The target is a rhodanese-like protein from Cyanobacterium: MNFNSINVQELAQILAEENQAIQLIDVREEMEAQIASIPQFKLLPLSKYEQWANKIKEEFNPELETIVICHHGIRSANMCQWLVAQGFKNVKNVVGGIDAYSIYVDNTINRY

The starting antibody Fv, with VH and VL each numbered sequentially: VH: QVQLQQSGADLVRPGASVKLSCTASGFAIPGYSMHWVKQRPEQGLEWIGRIYAAFGNIKYAPKFQDKATLTADTSSNTAYLQLSSLTSEDTAVYYCGREDDYVSWGQGTTLTVSS VL: DIVMTQSQKLMSTSVGDRVSITCKASQIVNNYLAWYQQKPGQSPKPLIYLATNRLTGVPDRFTGSGSGTDFTLTINNVQSDDLADYFCLQFYQLPVTFGAGTKLELK

Folding the sequences together gives this model.
């Protein structure tokens, strides 16, 4: 039951490809997304798990590549482990999260 | 404003059980890993365990496995630490904490077990 | 378990001095290290997160440095309000573990 990790440079390359088949999930809270966000990611706040968890395979395809982000990669690693347990076959965690992305890729994204 | 309000000081007898509470405001508990630690003056800080309520994931330090029970109640946005079979070694200040980039601690609960 | 060692239990200083408090991990913790200040009767207050980042409201005279296993909290121009216990903690892996603390006091 394992997932893979990518760094923010690899994430930037993936985002530049604009491949609509790659599923992009942000598990941060709504207030965090108001401060900083990457527009291509769909927000699924972990505090609202009970609202979205039983529908995860209706909204996302377990066969498609799925990339998960949070602030620093801690919460998103837990989500990745859960997605693998749900049958998702190609799951990746963004190491360092949106904070690393702001530092190394796009300094116009606010840090917090 | 992220805040953790812990239950008040408690004085209990050896052999009893106690349930300490930690109520969050400014965030929802299921979205974060919630930690409990014990602090005694000569012993420093000891990690008791953590609960990640969104995933039903609970982990205990081995020395607390049979002493502590962690729960969370989403409707009241409250985490709980239950301590059983109390002895004088359980006299301490107990902190709850929300883990994000760092741990934000509550104000602490002083537990005194009459020895 | 990852052991966090603060070799100095007590440091005596004067207002205006520069002090450095060290914390050494028994294994690599990357940058998953935080520094806390604790005064008697109070809960620990976070100062530095992810080894080097000051929290909002922490004076810039507090500086965190290091990565991997060796970490330092530096306080420039010590003020009387800085007299407290200082400890590190790692949250790279469970169990969370803590330094024993360094007490900063006036000479």
């Amino acid at each position: 039951m394992n997932f893979n990790s990518i760094n923010v440079q690899e994430l930037a390359q993936i985002l530049a490809e604009e491949n609509q088949a790659i599923q992009l999930i942000d598990v941060r809270e709504e207030m965090e997304a108001q401060i900083a966000s990457i527009p291509q990611f769909k927000l699924l706040p972990l505090s609202k798990y009970e609202q979205w968890a039983n529908k995860i395979k209706e909204e996302f395809n377990p066969e498609l590549e799925t990339i998960v982000i949070c602030h620093h990669g801690i919460r998103s690693a837990n989500m990745c482990q859960w997605l693998v347990a749900q049958g998702f076959k190609n799951v990746k965690n963004v190491v360092g999260g949106i904070d690393a992305y702001s530092i190394y890729v796009d300094n116009t994204i606010n840090r917090y | 404003q992220v805040q953790l309000q812990q239950s008040g000081a408690d004085l209990v007898r050896p052999g009893a059980s106690v349930k300490l509470s930690c109520t969050a405001s400014g965030f929802a508990i299921p979205g974060y890993s919630m930690h409990w630690v014990k602090q005694r003056p000569e012993q420093g800080l000891e990690w008791i365990g953590r609960i990640y309520a969104a995933f039903g994931n609970i982990k205990y330090a081995p020395k607390f496995q049979d002493k502590a029970t962690l729960t969370a109640d989403t409707s009241s946005n409250t985490a709980y630490l239950q301590l059983s079979s109390l002895t004088s070694e359980d006299t301490a200040v107990y902190y709850c904490g929300r883990e994000d980039d760092y741990v934000s601690w509550g104000q602490g609960t002083t537990l005194t077990v009459s020895s | 378990d990852i052991v966090m060692t603060q070799s100095q239990k007590l440091m005596s200083t004067s207002v205006g001095d520069r002090v450095s408090i060290t914390c050494k991990a028994s294994q690599i913790v990357n940058n998953y290290l935080a520094w806390y200040q604790q005064k008697p009767g109070q809960s620990p207050k976070p100062l530095i997160y992810l080894a080097t980042n000051r929290l909002t409201g922490v004076p810039d005279r507090f500086t965190g440095s290091g990565s991997g296993t060796d970490f330092t909290l530096t306080i420039n121009n010590v003020q009387s309000d800085d007299l407290a216990d200082y400890f590190c903690l790692q949250f790279y892996q469970l169990p969370v573990t803590f330094g024993a603390g360094t007490k900063l006091e006036l000479k």

Every structure and outcome here is computed rather than measured, with each effect inferred by comparing predicted interfaces.

The first variant changes VH glutamate 99 to isoleucine and VH aspartate 101 to glutamine. Glu99 only grazes target Ile74, while Asp101 rests against target His72 and hydrogen-bonds to it. The predicted binding outlook is strongly negative, so the starting design remains the current lead. No reliable pose emerges. The acidic character of CDR-H3 may matter, but the effects of two simultaneous mutations cannot be separated.

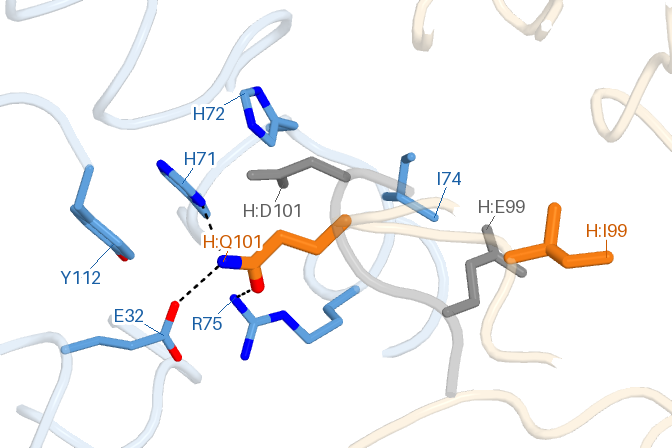
VH glutamate 99 to isoleucine and aspartate 101 to glutamine, with old side chains gray, new ones orange, and target residues, including His72, Ile74 and Arg75, blue. Dashes in these pictures mark polar contacts in a single prediction; the text counts only contacts that most of the models share.

Next come VH alanine 28 to threonine and VH proline 30 to threonine, in CDR-H1. The old residues brush target Ser47 and Leu46, respectively. After these mutations, the binder is expected to gain affinity, and it becomes the current lead. Thr28 packs against Ser47, while Thr30 stays peripheral. VH Tyr52 gains contact with target Arg75 and a hydrogen bond to target Asn78, and VH Glu99 settles against target Ile74, suggesting that the whole VH surface seats better.

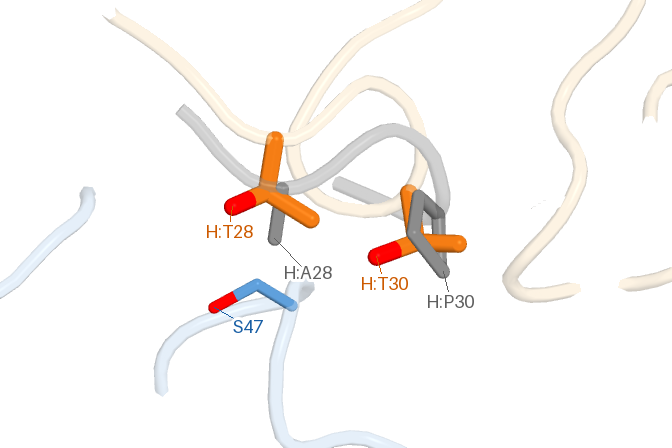
VH alanine 28 to threonine and proline 30 to threonine, beside target Ser47.

With both threonines in place, VH glutamate 99 to methionine is paired with VL leucine 55 to valine. Glu99 lies against target Ile74, and Leu55 skims target His72 and Arg111. For predicted binding, the pair is very harmful. Met99 hardly reaches Ile74, Val55 has no lasting contact, and the pose shifts, costing VH Tyr52 its recent gains. A hydrophobic side chain at VH 99 seems a poor substitute even beside an isoleucine.

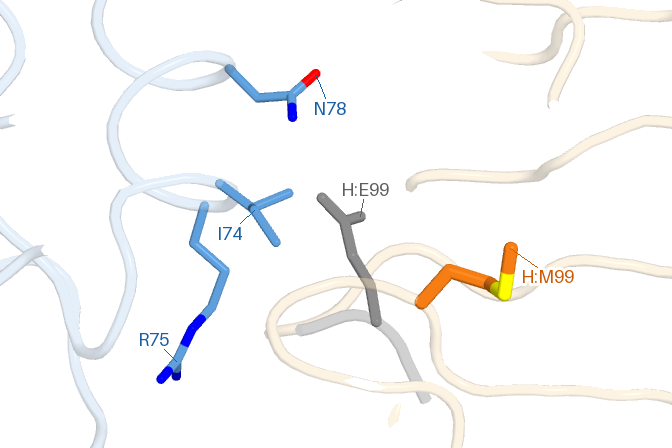
VH glutamate 99 to methionine, with target Ile74, Arg75 and Asn78.

Another variant takes VL tyrosine 49 to glutamate and VL leucine 55 to tyrosine. Tyr49, a framework residue, contacts target His72 and Asp99 and hydrogen-bonds to the latter, while Leu55 lightly touches target His72 and Arg111. The model says these mutations greatly weaken the interface. Glu49 hydrogen-bonds to His72 but brings a negative charge near Asp99, which probably repels it. Tyr55 finds no steady partner, and VL Leu50 and Asn53 lose their packing with target Val95 and Ile103.

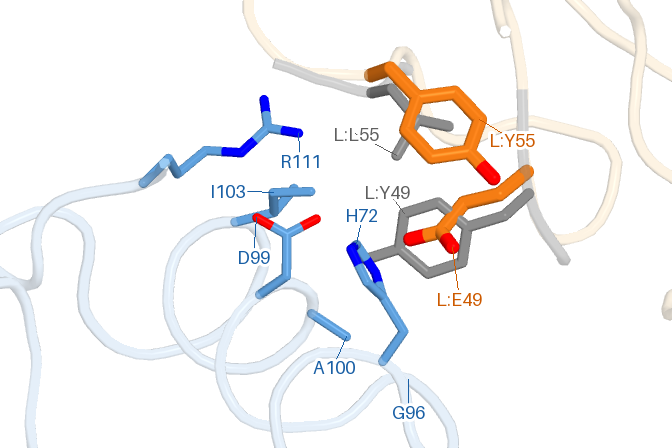
VL tyrosine 49 to glutamate and leucine 55 to tyrosine, near target His72, Asp99 and Arg111.

VH glycine 31 to asparagine comes with VL threonine 56 to valine. Gly31 sits loosely among target Glu29, Leu46, Ser47 and Arg75, while Thr56 contacts target Tyr112 and hydrogen-bonds to its backbone. Set against the current lead, this variant is far inferior in modelled binding. Asn31 packs against Leu46 and Ser47, but neighboring VH Thr28 and Tyr32 lose contacts. Val56 meets target Arg111 and Tyr112 without the hydrogen bond. Crowding in CDR-H1 or the missing threonine hydroxyl could be responsible.

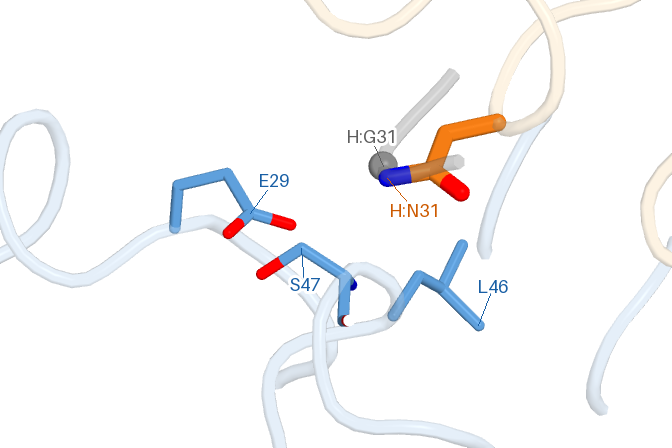
VH glycine 31 to asparagine, with target Glu29, Leu46 and Ser47.

Now consider VH tyrosine 32 to proline with VL asparagine 53 to valine. Tyr32 lies against target Glu29 and Arg75 and hydrogen-bonds to target Glu32. Asn53 contacts target Ile103 and Tyr104, hydrogen-bonding to the latter. Versus the current lead, the computed result is much worse, with no dependable pose. Both mutations remove hydrogen-bonding groups, and proline also gives up an aromatic ring and may distort the loop.

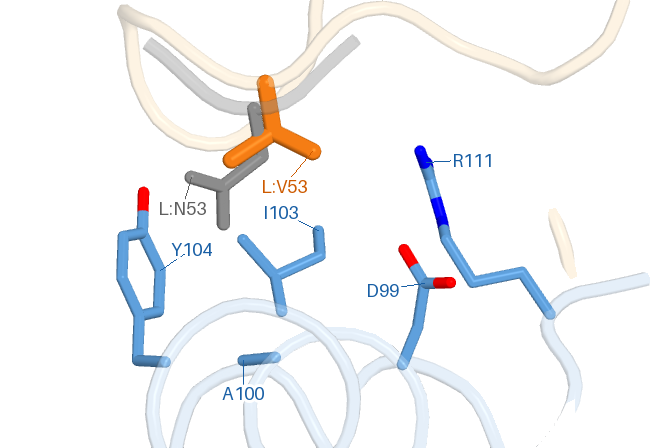
VL asparagine 53 to valine, near target Asp99, Ile103 and Tyr104.

The next pair is VH glycine 31 to leucine and VL asparagine 53 to isoleucine. Gly31 grazes the target loop around Leu46, and Asn53 holds its hydrogen bond to target Tyr104. The predicted outlook for binding is sharply negative. Leu31 reaches target Leu46 and Ser47, with the same losses at VH Thr28 and Tyr32 seen for Asn31. Ile53 makes only glancing contacts. Room at VH 31 may be limited, and a hydrophobic side chain at VL 53 cannot replace the hydrogen bond.

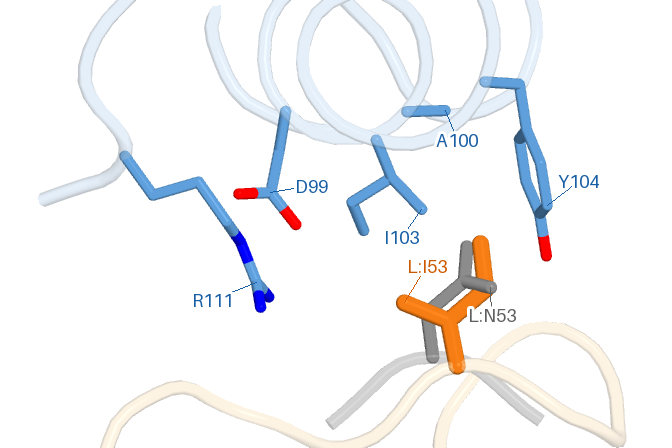
VL asparagine 53 to isoleucine, near target Ile103, Tyr104 and Arg111.

VH glutamate 99 to lysine and VL tyrosine 49 to arginine introduce positive charges. Glu99 contacts target Ile74, and Tyr49 engages target His72 and Asp99. After these mutations, the binder is expected to lose much of its affinity, and the model cannot place it with confidence. Although arginine looks like a natural partner for Asp99, losing the ring or reversing the charge at VH 99, near target Arg75, may outweigh any attraction.

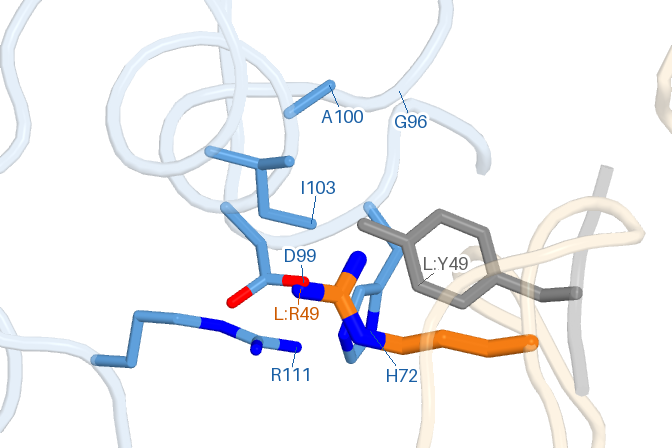
VL tyrosine 49 to arginine, laid onto the earlier design's pose, near target His72 and Asp99.

A further variant combines VH threonine 30 to serine with VL asparagine 53 to aspartate. Thr30 brushes target Leu46 and Ser47, while Asn53 engages target Ile103 and Tyr104. For binding to the target, the pair is predicted to be harmful. Ser30 keeps the same light contacts, but Asp53 loses hold of the target. This points tentatively to VL 53, where a neutral amide may suit the site better than a charge of similar shape.

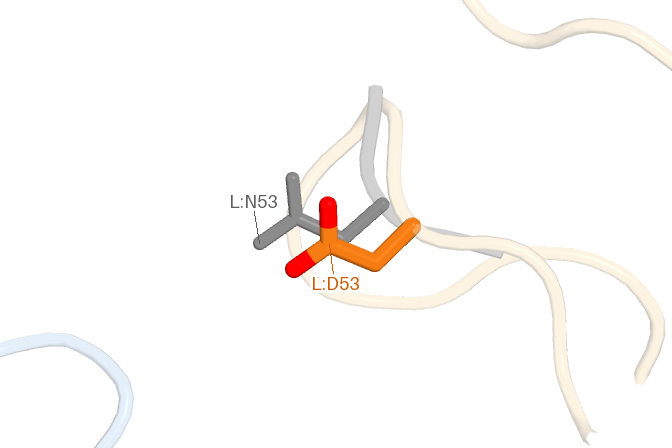
VL asparagine 53 to aspartate, with the old binder laid onto the new pose and no target residue close enough to draw.

VH arginine 50 to alanine is tried alongside VL leucine 50 to valine. Arg50 just reaches target Asn78, and Leu50 rests on target Val95. The model says the interface weakens greatly. Ala50 makes no stable contact, while Val50 still meets Val95. Despite new contacts elsewhere, VH Tyr52 loses its packing with target Arg75 and its hydrogen bond to Asn78, and VL Asn53 leaves target Ile103. The longer side chains may help position their neighbors.

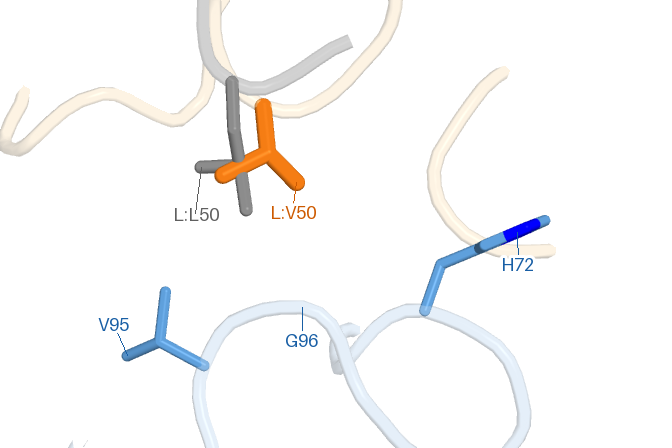
VL leucine 50 to valine, with target His72, Val95 and Gly96.

Next are VH glycine 31 to alanine and VH tyrosine 52 to leucine. Gly31 lies loosely by target Leu46. Tyr52 contacts target Arg75 and Asn78, with hydrogen bonds to Asn78 and the backbone of target Ile74. Set against the current lead, the variant is superior in predicted binding, and both mutations are carried forward. Ala31 packs against Leu46 and Leu52 against Asn78. The pose shifts: VH Tyr32 trades target Glu29 and Glu32 for a hydrogen bond to Arg75, and VH Ala54 leaves target Tyr49. A methyl group may fit at VH 31 where larger groups do not, though neither mutation is tested alone.

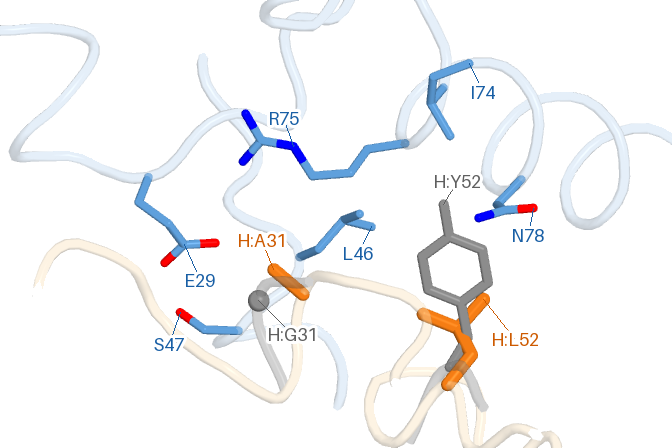
VH glycine 31 to alanine and tyrosine 52 to leucine, near target Leu46, Arg75 and Asn78.

On this new lead, VH tyrosine 32 to phenylalanine joins VH aspartate 101 to glycine. Tyr32 contacts and hydrogen-bonds to target Arg75, and Asp101 leans on target His72. Compared with the current lead, the prediction comes out worse. Phe32 keeps the packing without the hydrogen bond, and Gly101 scarcely reaches His72. VH Asp100 also loses its packing there and approaches the like-charged target Glu32. A looser hold on Arg75 and His72 plausibly explains the decline.

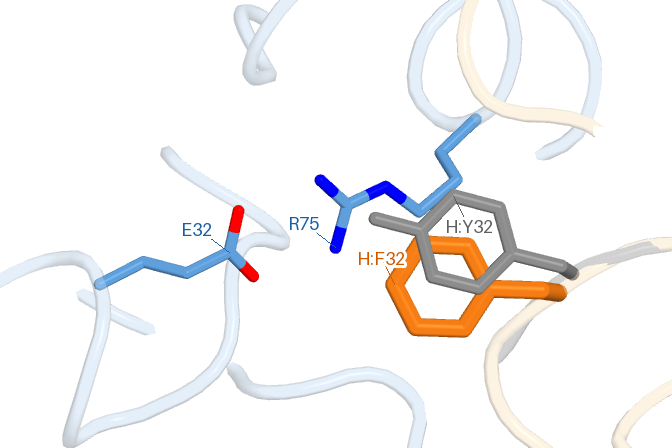
VH tyrosine 32 to phenylalanine, with target Glu32 and Arg75.

VH tyrosine 32 to phenylalanine appears again, now with VH aspartate 100 to asparagine. Tyr32 engages target Arg75, while Asp100 contacts and hydrogen-bonds to target His72. The modelled binding outlook is very poor, and no credible pose results. Since the other Phe32 variant keeps a pose, suspicion falls on neutralizing Asp100, whose charge may complement the region around His72 and Arg75.

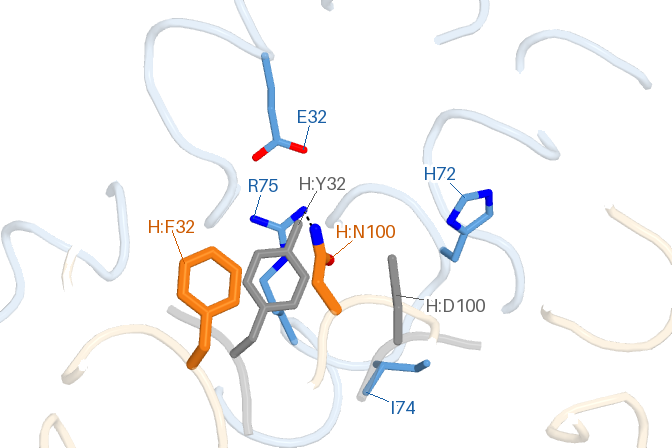
VH tyrosine 32 to phenylalanine and aspartate 100 to asparagine, with target Glu32, His72, Ile74 and Arg75.

Another variant takes VH leucine 52 to phenylalanine and VH valine 103 to isoleucine. Leu52 contacts target Asn78, and Val103 has no regular target partner. After these mutations, expected affinity is about level with the current lead, which is retained. Phe52 reaches target Leu46 as well as Asn78, while Ile103 stays out of contact. Nearby, VH Phe55 exchanges Asn78 for target Trp52, and the hydrogen bond to target His72 passes from VH Asp100 to Asp101. Gains and losses appear to cancel.

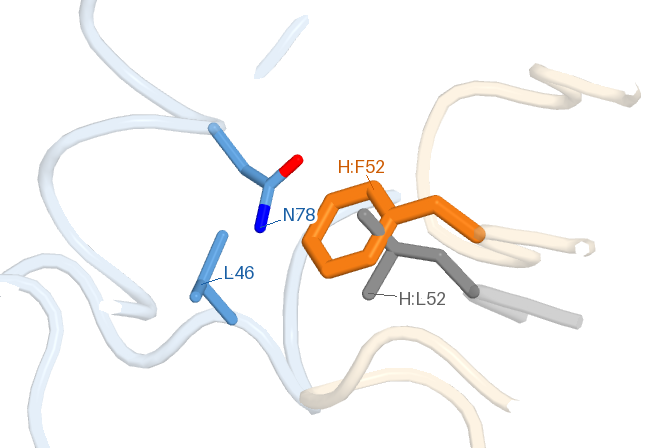
VH leucine 52 to phenylalanine, with target Leu46 and Asn78.

VH phenylalanine 55 to isoleucine is combined with VH aspartate 101 to asparagine. Phe55 nestles among target Leu46, Tyr49, Asn78, Met79 and Trp82, and Asp101 contacts target His72. For predicted binding, the combination is severely damaging, leaving no trustworthy pose. Branched isoleucine probably cannot cover this largely hydrophobic patch as a flat ring does, although the lost charge at VH 101 may contribute.

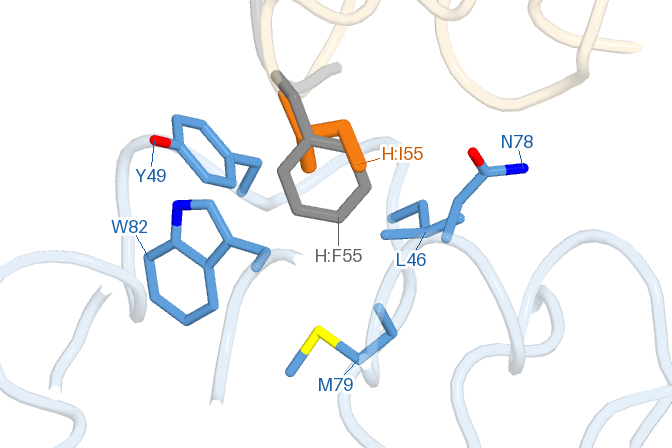
VH phenylalanine 55 to isoleucine, among target Leu46, Tyr49, Asn78, Met79 and Trp82.

VH alanine 54 to serine and VH aspartate 100 to threonine each introduce a hydroxyl. Ala54 sits against target Leu46, and Asp100 hydrogen-bonds to target His72. The model says the interface becomes far weaker, and it offers no reliable pose. Serine may suit the nonpolar Leu46 poorly, but both variants lacking Asp100 fare alike, which suggests that this carboxylate matters.

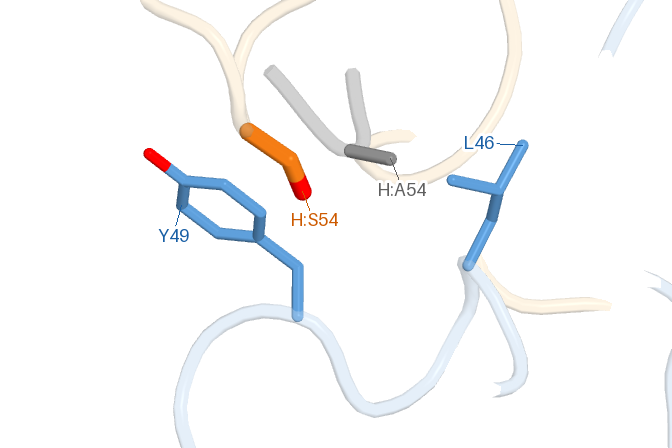
VH alanine 54 to serine, with target Leu46 and Tyr49.

VH isoleucine 29 to leucine and VL valine 96 to leucine alter residues with no steady target contact. Set against the current lead, this variant shows superior computed binding and replaces it. Neither leucine makes a lasting contact, and VH Thr28 loses its packing with target Ser47, so the contacts do not explain the gain. Subtle repacking beneath the loops is one possibility.

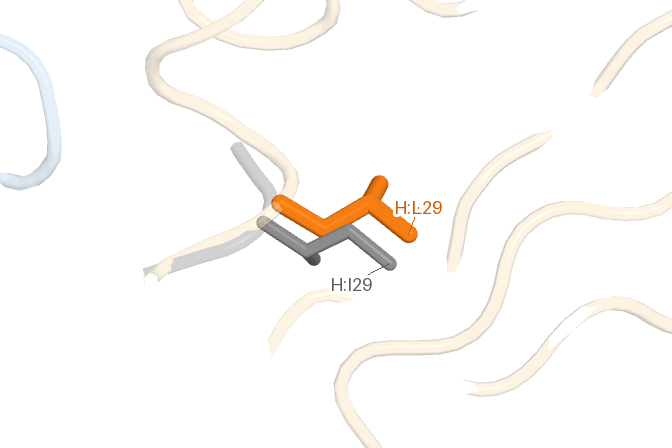
VH isoleucine 29 to leucine, with no target residue close enough to draw.

This variant is the best overall and is predicted to bind far better than the start, with a confidently modelled interface. It carries VH Thr28, Leu29, Thr30, Ala31 and Leu52, together with VL Leu96.

Its sequence is: VH: QVQLQQSGADLVRPGASVKLSCTASGFTLTAYSMHWVKQRPEQGLEWIGRILAAFGNIKYAPKFQDKATLTADTSSNTAYLQLSSLTSEDTAVYYCGREDDYVSWGQGTTLTVSS VL: DIVMTQSQKLMSTSVGDRVSITCKASQIVNNYLAWYQQKPGQSPKPLIYLATNRLTGVPDRFTGSGSGTDFTLTINNVQSDDLADYFCLQFYQLPLTFGAGTKLELK

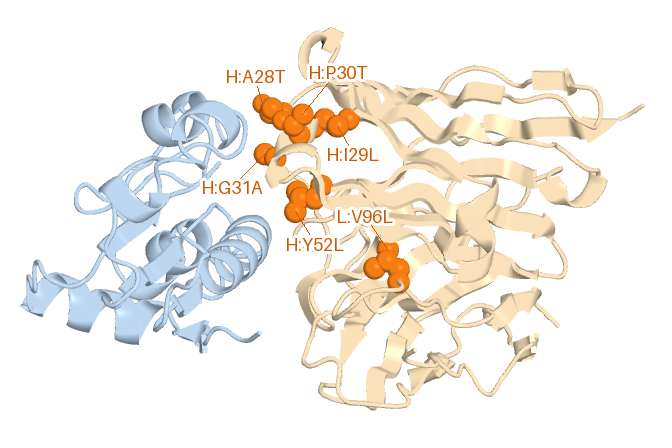
The whole final complex, with the target pale blue, the binder pale orange, and side chains that differ from the start as orange spheres.

Against this target, the predictions favor a nonpolar surface facing target Leu46, Tyr49, Asn78, Met79 and Trp82. Aromatic VH Phe55 sits at its center, supported by small alanines at VH 31 and 54 and by leucine or phenylalanine at VH 52. Around target His72, Ile74 and Arg75, they favor the acidic run of VH Glu99, Asp100 and Asp101, a hydrogen-bonding tyrosine at VH 32, and VL Tyr32 against Ile74. Modest changes at the edges, such as threonines at VH 28 and 30 and leucines at VH 29 and VL 96, accompany predicted gains.

Because the mutations come in pairs, each single-position preference is an inference. With that caution, the predictions argue against replacing the CDR-H3 acids, enlarging VH 31 beyond alanine, giving up VH Tyr32 or Phe55, or shortening VH Arg50 and VL Leu50 together. They also favor keeping the neutral hydrogen-bonding side chains of VL Tyr49, Asn53 and Thr56 over the charged or hydrophobic replacements tried there.